# Shaping a nanobody interface against ComEA

The target was competence protein ComEA from Psychromonas, or possibly one domain of it. The site on it comprised two helical stretches and their adjoining loops, offering both charged side chains and exposed backbone.

Target sequence: MLKIFTYRLLLVASLFLLSTSTQVLATEKVLDVNSAIEVSEKININQAGAKELAAIKGIGTKKAQAIIEYRETNGDFVSVEELVKVKGIGKGTLKKIAPFISL

Starting nanobody sequence: QVQLVESGGGLVQAGGSLTLSCVASGRTSSILAMGWFRQAPGKEREFVAAIRWRGGSTNYADSVKGRFTISRDDAKNTVYLQMNSLKPEETAVYYCAADTDGGRDSRGKYYDYWGQGTQVTVSS

Predicted structure:
Amino acid sequence: MLKIFTYRLLLVASLFLLSTSTQVLATEKVLDVNSAIEVSEKININQAGAKELAAIKGIGTKKAQAIIEYRETNGDFVSVEELVKVKGIGKGTLKKIAPFISL
Amino acid sequence: QVQLVESGGGLVQAGGSLTLSCVASGRTSSILAMGWFRQAPGKEREFVAAIRWRGGSTNYADSVKGRFTISRDDAKNTVYLQMNSLKPEETAVYYCAADTDGGRDSRGKYYDYWGQGTQVTVSS
């Protein structure tokens, strides 16, 4: 029995149960909670991998890989502003993504 | 997308040597590390060796240090596992894996692309 398949089934079930376990309250509160979760859930640019970074609006796959490459070469970011040193990320892009990221 | 194809598995006598190869294709520029894992019958898959793409640093499981060597041919996008002084307990399916994500949490501990595996059988 492959534990990988078991983990996939548990992950899907957990996500589904999270949805359904708050069904009545969550139908109306899910919209508010999802908005609050998105607003309060900032992505740590020193911890996140390429897939998580690419999910940020304005980054995508190419910029996410550039962030990872920069971090692998230069070490951890010391400020969010340091992102302008990453290829493909200028001040405009930084302003757009800043609400969604943290150190 | 990254595809990984292992080769070089087979039957070898205890004390013998074998070289495994893993060819990476597709979006290979995103690879941060490649490694080898193995799974013996009835056991959990276990780490064997890894090599980082940048800088070329290597890491080995304690059980294989001094006997196994991981290396890379940059031009061929190929990683090799040289296995010397093989023991019967090293009979397993050996898997090549690649990390393209770079996450530093539990997701960074799981390689995100895997080959189909190659059987290594060490007879006494």
């Amino acid at each position: 029995m492959l534990k990988i398949f078991t983990y996939r089934l548990l992950l899907v079930a957990s996500l589904f149960l999270l949805s359904t376990s708050t069904q009545v309250l969550a139908t109306e509160k899910v919209l508010d909670v999802n908005s609050a979760i998105e607003v309060s859930e900032k992505i740590n640019i020193n911890q996140a991998g390429a897939k998580e970074l690419a999910a940020i609006k304005g980054i995508g796959t190419k910029k996410a890989q550039a962030i990872i490459e920069y971090r692998e070469t230069n070490g951890d970011f010391v400020s969010v502003e340091e992102l302008v040193k990453v290829k493909g990320i200028g001040k405009g892009t930084l302003k757009k993504i800043a609400p969604f990221i943290s150190l | 997308q990254v595809q990984l194809v292992e080769s070089g598995g087979g039957l070898v006598q205890a004390g013998g040597s074998l070289t495994l190869s893993c060819v990476a294709s597709g979006r290979t520029s995103s690879i941060l590390a490649m490694g080898w894992f193995r799974q013996a019958p009835g056991k959990e898959r276990e780490f064997v060796a890894a090599i980082r793409w940048r800088g070329g640093s290597t890491n080995y499981a304690d059980s294989v240090k001094g006997r196994f060597t991981i290396s890379r041919d940059d031009a061929k996008n190929t990683v090799y596992l040289q296995m010397n002084s093989l023991k019967p307990e090293e009979t397993a399916v050996y898997y090549c894996a690649a990390d393209t994500d770079g996450g530093r949490d539990s997701r960074g501990k799981y390689y995100d692309y895997w080959g189909q595996g190659t059987q290594v059988t060490v007879s006494s």

Residues are numbered sequentially along each chain, not by an antibody scheme. All structures and binding outcomes here came from computation, not measurement.

One part of the site ran from target Asn46 to Glu52, where a loop entered a helix, and mainly met the nanobody's CDR3 loop. The other ran from target Gln65 to Asp76 and met all three CDR loops. Each candidate was made by substitution in the template, the best nanobody so far, and was compared with it.

## 1. Histidine in place of Arg52

With histidine in place of Arg52 in CDR2, predicted binding was weaker. The arginine had formed a salt bridge with target Glu72, which a shorter, mostly neutral histidine would struggle to replace. The candidate could not be placed reliably on the target, so this explanation remained an inference.

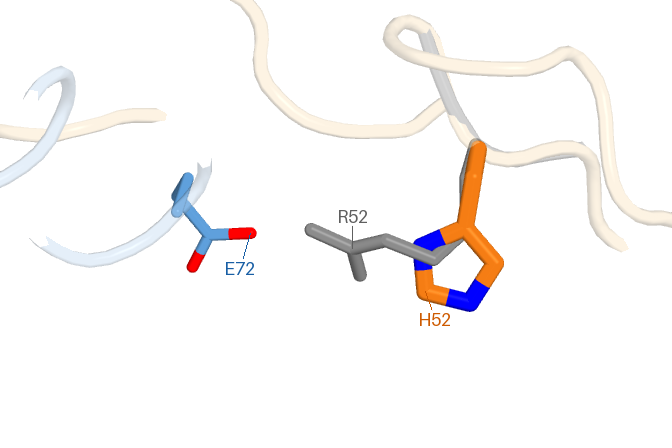
Histidine (orange) in place of Arg52 (gray) beside target Glu72 (blue), with the candidate overlaid on the template's pose. The close-ups each come from a single predicted structure, whose polar contacts are dashed; only those that persist from model to model count as bonds in the text.

## 2. Isoleucine in place of Asp101

Isoleucine in place of Asp101 in CDR3 decreased predicted affinity sharply. The aspartate had rested against target Gly49 and hydrogen-bonded to the backbone of target Ala50 and Lys51. Those two residues begin a helix, where free amide groups suit a carboxylate. Isoleucine offers no such partner, although its contacts were left unknown by an uncertain pose.

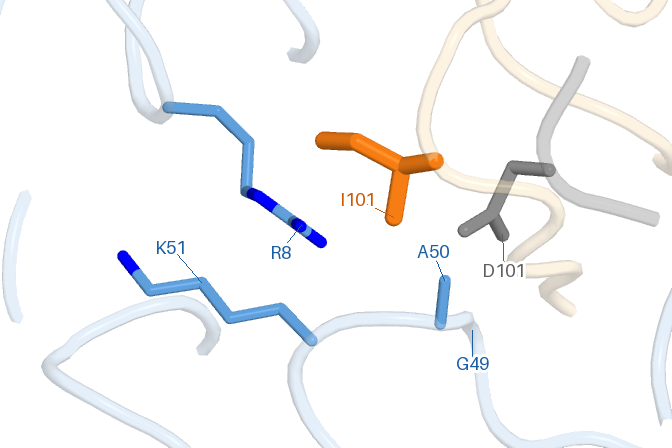
Isoleucine in place of Asp101, with target Arg8, Gly49, Ala50 and Lys51.

## 3. Arginine in place of Gly55

The modelled interface improved with arginine in place of Gly55 in CDR2. Glycine had made no consistent contact, whereas arginine lay against target Glu72 and Thr73. The nanobody also shifted, and its Asp105 no longer sat near the like-charged target Glu52. Both added packing and reduced repulsion may have helped. This candidate became the template.

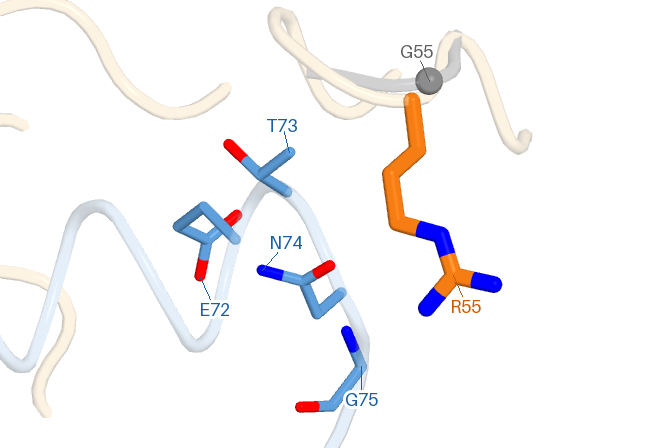
Arginine in place of Gly55 near target Glu72 to Gly75, with the earlier binder overlaid on the new pose.

## 4. Glutamine in place of Gly103

Glutamine in place of Gly103 in CDR3 left predicted affinity essentially unchanged. Although the pose moved, both residues only grazed target Gln47, Ala48 and Gly49. The longer side chain apparently found nothing useful to engage, and the template kept glycine.

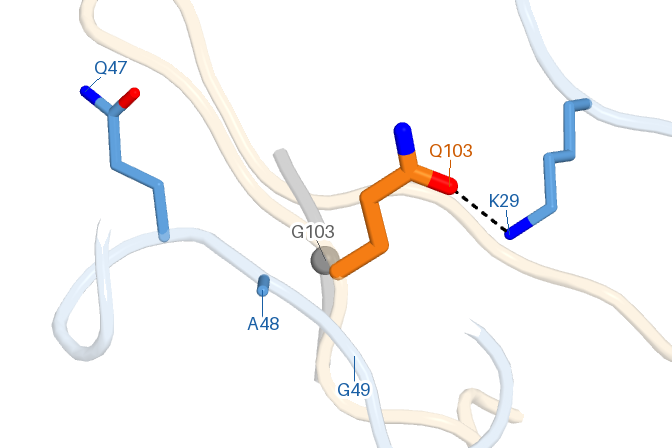
Glutamine in place of Gly103 near target Gln47, Ala48 and Gly49, with the earlier binder overlaid on the new pose.

## 5. Phenylalanine in place of Leu32, asparagine in place of Arg104

Phenylalanine in place of Leu32 in CDR1, together with asparagine in place of Arg104 in CDR3, was computed to be unfavorable. Phenylalanine touched target Ile68 and Glu72 as leucine had. Asparagine kept the contacts with target Gln47 and hydrogen-bonded to the backbone of target Asn46.

The pose shifted, giving binder Asp101 and Tyr110 extra packing, but binder Arg54 lost its packing against target Glu72 and binder Arg55 left target Thr73. Neither substitution could be blamed alone, and neither was kept.

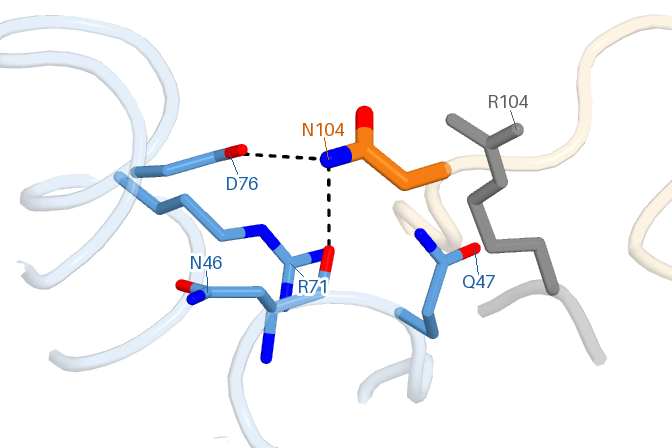
Asparagine in place of Arg104 near target Asn46, Gln47, Arg71 and Asp76, with the earlier binder overlaid on the new pose.

## 6. Histidine in place of Arg54

Histidine in place of Arg54 in CDR2 had a negative predicted effect. Arginine had paired its charge with target Glu69 and leaned on target Glu72, while histidine only brushed the latter. In the altered pose, binder Arg55 also lost target Thr73. Histidine was probably too short to span both glutamates.

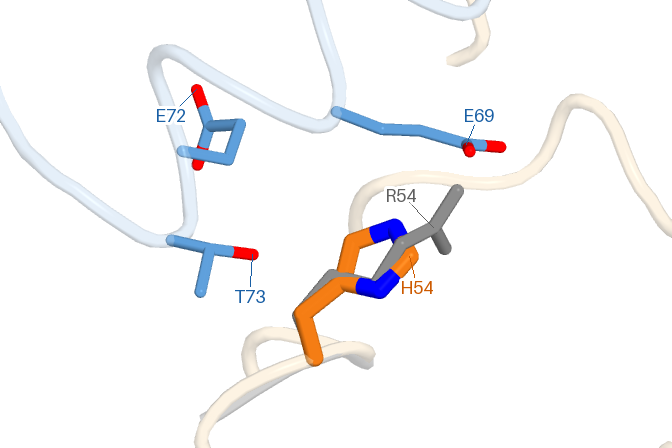
Histidine in place of Arg54 near target Glu69, Glu72 and Thr73, with the earlier binder overlaid on the new pose.

## 7. Tyrosine in place of Arg54

Predicted binding was about the same with tyrosine in place of Arg54. The salt bridge disappeared, as did the contact between binder Arg55 and target Thr73, but tyrosine lay against both target Glu69 and Glu72. In this template, broad packing seemed able to compensate for the missing charge. Arginine was retained.

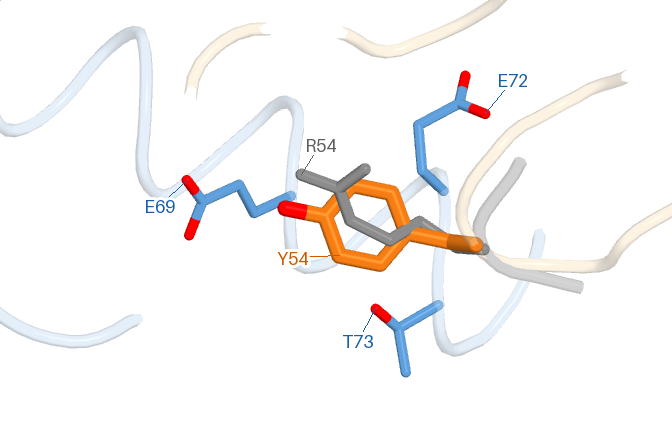
Tyrosine in place of Arg54, with target Glu69, Glu72 and Thr73.

## 8. Threonine in place of Asp101

With threonine in place of Asp101, the modelled interface deteriorated. The main-chain hydrogen bond with target Ala50 survived, but the side-chain bonds to the helix start and the packing against target Gly49 did not. New contacts, including those from binder Lys109 and Tyr110 to target Glu52, evidently did not make up the loss.

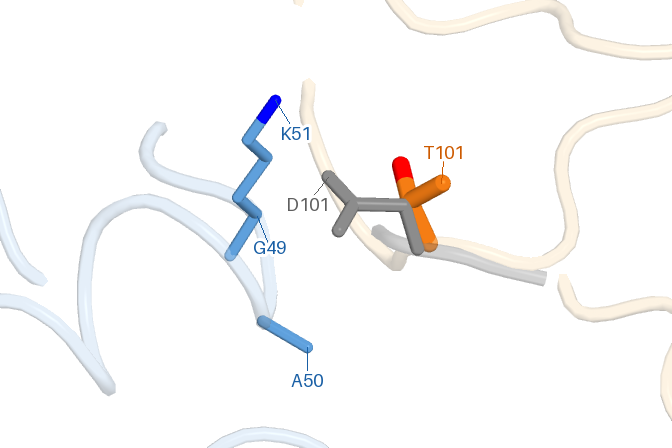
Threonine in place of Asp101, with target Gly49, Ala50 and Lys51.

## 9. Alanine in place of Gly102

Alanine in place of Gly102 in CDR3 made predicted binding much weaker. The glycine backbone had hydrogen-bonded to target Arg71, and no dependable pose emerged for the candidate. There may have been no room for a methyl group, or the loop may have needed backbone angles that only glycine adopts easily.

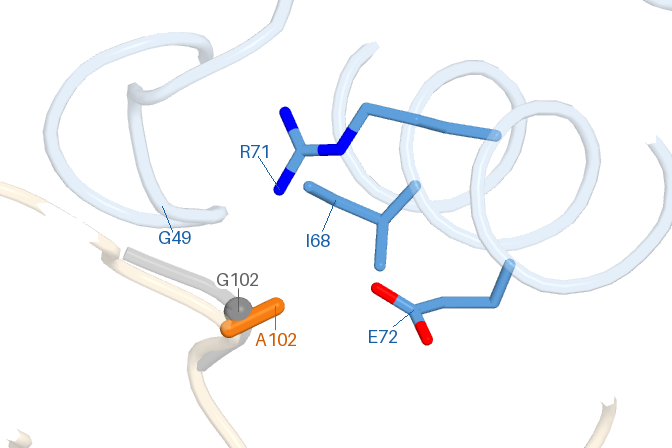
Alanine in place of Gly102, with target Gly49, Ile68, Arg71 and Glu72.

## 10. Leucine in place of Trp53

Leucine in place of Trp53 in CDR2 increased predicted affinity. Neither residue touched the target consistently, so direct contacts did not explain the result. Binder Arg55 gained packing against target Asn74, suggesting that a smaller neighbor let the loop settle differently. Leu53 joined Arg55 in the template.

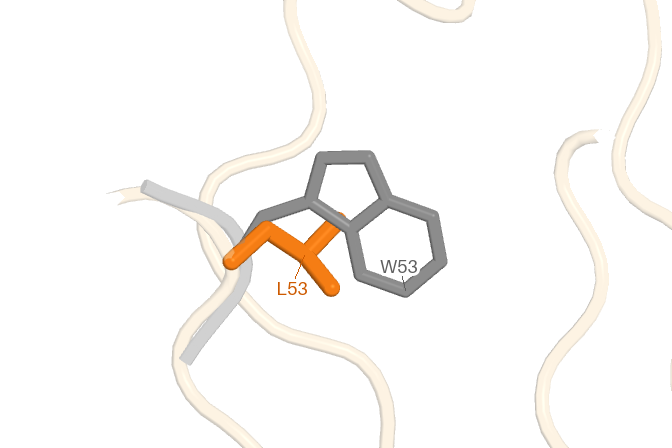
Leucine in place of Trp53, with no target residue near enough to be drawn.

## 11. Serine in place of Asp101

Serine in place of Asp101 was computed to be strongly unfavorable. Like threonine, it kept only the main-chain bond with target Ala50, losing the packing and the side-chain bonds at the helix start. Binder Lys109 and Tyr110 again reached target Glu52, but a small hydroxyl appeared to be a poor replacement for the carboxylate.

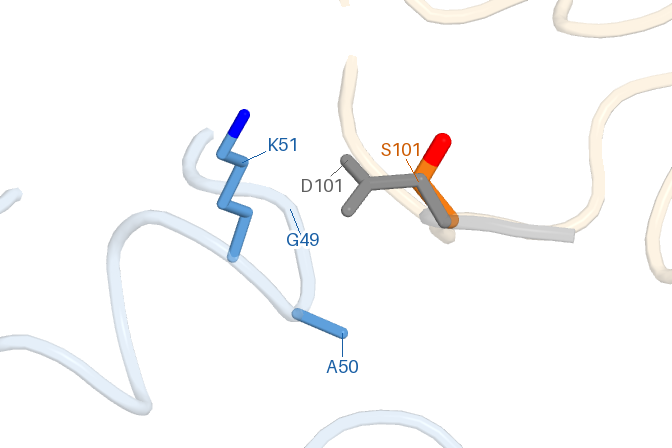
Serine in place of Asp101, with target Gly49, Ala50 and Lys51.

## 12. Leucine in place of Arg104

Predicted affinity decreased with leucine in place of Arg104. In this template, arginine had formed salt bridges with target Glu72 and Asp76 and hydrogen-bonded to the backbone of target Asn46. Leucine preserved only the contacts with target Gln47. The lost polar interactions probably outweighed any relief from removing a positive charge beside target Arg71.

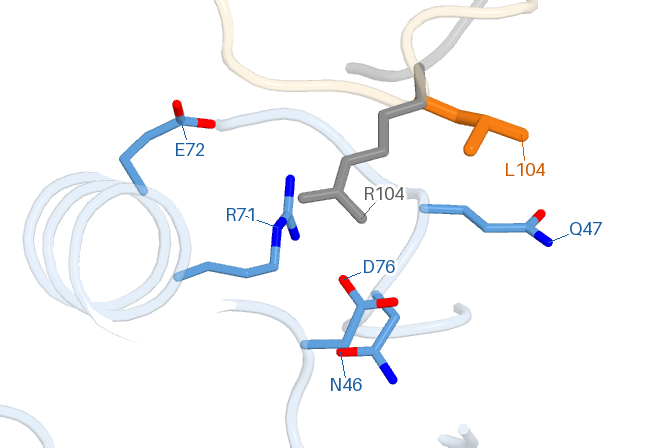
Leucine in place of Arg104, with target Asn46, Gln47, Arg71, Glu72 and Asp76.

## 13. Serine in place of Arg54

The modelled interface deteriorated markedly with serine in place of Arg54. Serine touched target Glu72 and bonded to its backbone, but lost both the salt bridge and the packing with target Glu69. Binder Arg55 also came away from target Asn74 and Gly75, so shortening one side chain appeared to cost its neighbor too.

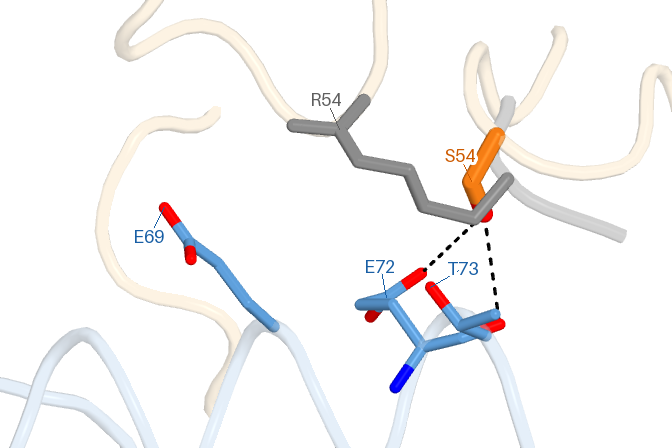
Serine in place of Arg54, with target Glu69, Glu72 and Thr73.

## 14. Tryptophan in place of Asp101

For tryptophan in place of Asp101, the predicted effect was strongly negative. Tryptophan kept the main-chain bond and pressed against target Ala50 and Lys51, while binder Lys109 gained a salt bridge with target Glu52. The aspartate's side-chain hydrogen bonds were again missing, suggesting that bulk could not replace them.

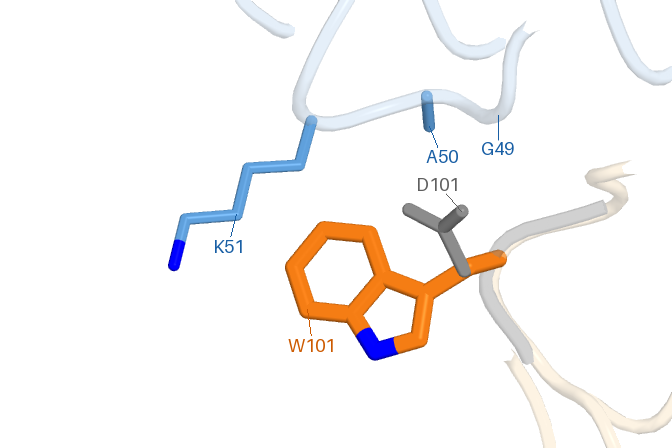
Tryptophan in place of Asp101, with target Gly49, Ala50 and Lys51.

## 15. Tyrosine in place of Arg54, beside Leu53

Tyrosine in place of Arg54, now in the template carrying Leu53, gave weaker predicted binding. As before, it covered target Glu69 and Glu72 without a salt bridge. This time binder Arg55 lost target Asn74 and Gly75, which may explain the difference from candidate 7. A substitution that is neutral in one template can carry a cost in another.

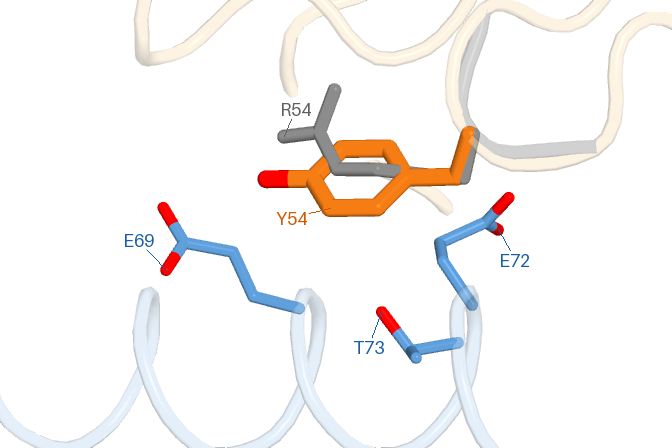
Tyrosine in place of Arg54 near target Glu69, Glu72 and Thr73, with the earlier binder overlaid on the new pose.

## 16. Serines in place of Arg52 and Arg54

With serine in place of both Arg52 and Arg54, predicted affinity decreased greatly. Their salt bridges with target Glu72 and Glu69 vanished. Binder Ser52 made no lasting contact, Ser54 only skimmed target Glu72, and binder Arg55 lost target Asn74 and Gly75. Because Ser54 alone had already been very costly, the share due to Ser52 was unclear.

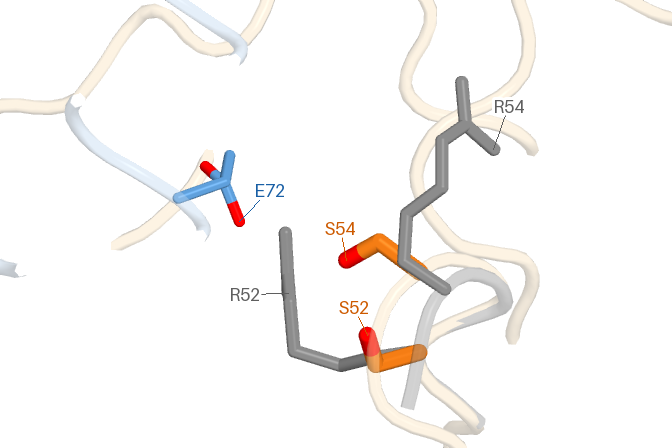
Serines in place of Arg52 and Arg54 near target Glu72, with the earlier binder overlaid on the new pose.

## 17. Tyrosine in place of Leu32, asparagine in place of Asp99

Tyrosine in place of Leu32 in CDR1, combined with asparagine in place of Asp99 in CDR3, made predicted binding stronger. Tyrosine kept the packing against target Ile68 and Glu72 and added both packing and a hydrogen bond with target Glu69. Binder Tyr110 also gained packing against target Glu52.

Binder position 99 had no stable target contact before or after, although removing its charge could have acted indirectly. The two effects could not be separated, and both substitutions entered the template.

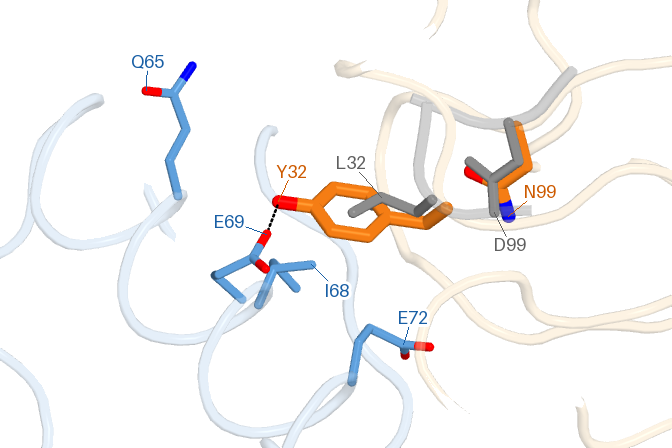
Tyrosine in place of Leu32 and asparagine in place of Asp99, with target Gln65, Ile68, Glu69 and Glu72.

## 18. Isoleucine in place of Tyr32, asparagine in place of Arg55

Isoleucine in place of Tyr32, along with asparagine in place of Arg55, was computed to be highly unfavorable. Tyrosine had covered target Ile68, Glu69 and Glu72, while arginine had stretched along target Glu72 to Gly75 and bonded to the backbone of target Thr73. The pose changed, and neither shorter replacement held a contact. Either loss may have mattered, and the template stayed as it was.

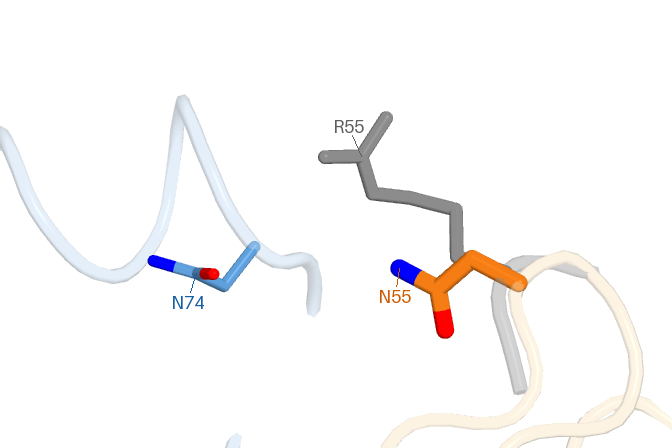
Asparagine in place of Arg55 near target Asn74, with the earlier binder overlaid on the new pose.

## The resulting design

Candidate 17 was the best overall, with much stronger predicted binding than the starting nanobody. It carried the new residues Tyr32, Leu53, Arg55 and Asn99.

Final sequence: QVQLVESGGGLVQAGGSLTLSCVASGRTSSIYAMGWFRQAPGKEREFVAAIRLRRGSTNYADSVKGRFTISRDDAKNTVYLQMNSLKPEETAVYYCAANTDGGRDSRGKYYDYWGQGTQVTVSS

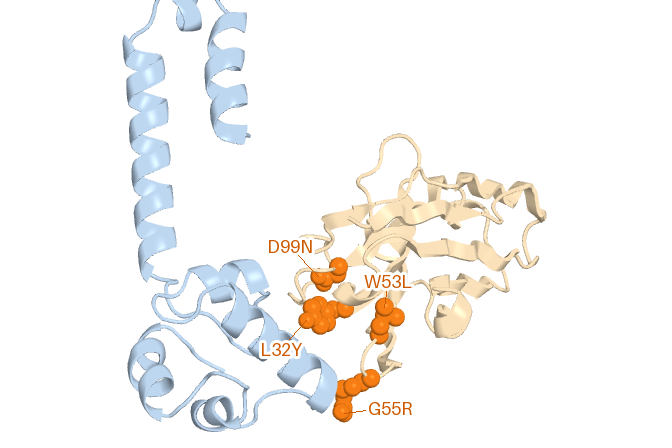
The whole final complex, with the target pale blue, the binder pale orange and side chains that differ from the start as orange spheres.

## What the predictions favored at this site

Against the acidic helix face bearing target Glu69 and Glu72, the predictions favored long, positive side chains: arginines at binder positions 52 and 54 for salt bridges, and at 55 for packing along the helix end. Leucine was preferred to tryptophan at binder position 53, apparently indirectly. Binder Tyr32 combined packing with a hydrogen bond, though its benefit was seen only together with Asn99.

In CDR3, the predictions favored aspartate at 101 to bond with the backbone of target Ala50 and Lys51, glycine at 102 beside target Arg71, and arginine at 104 to reach target Asn46, Glu72 and Asp76. They argued against hydrophobic or hydroxyl side chains at binder position 101, even a methyl group at 102, and shorter, neutral replacements for the interface arginines.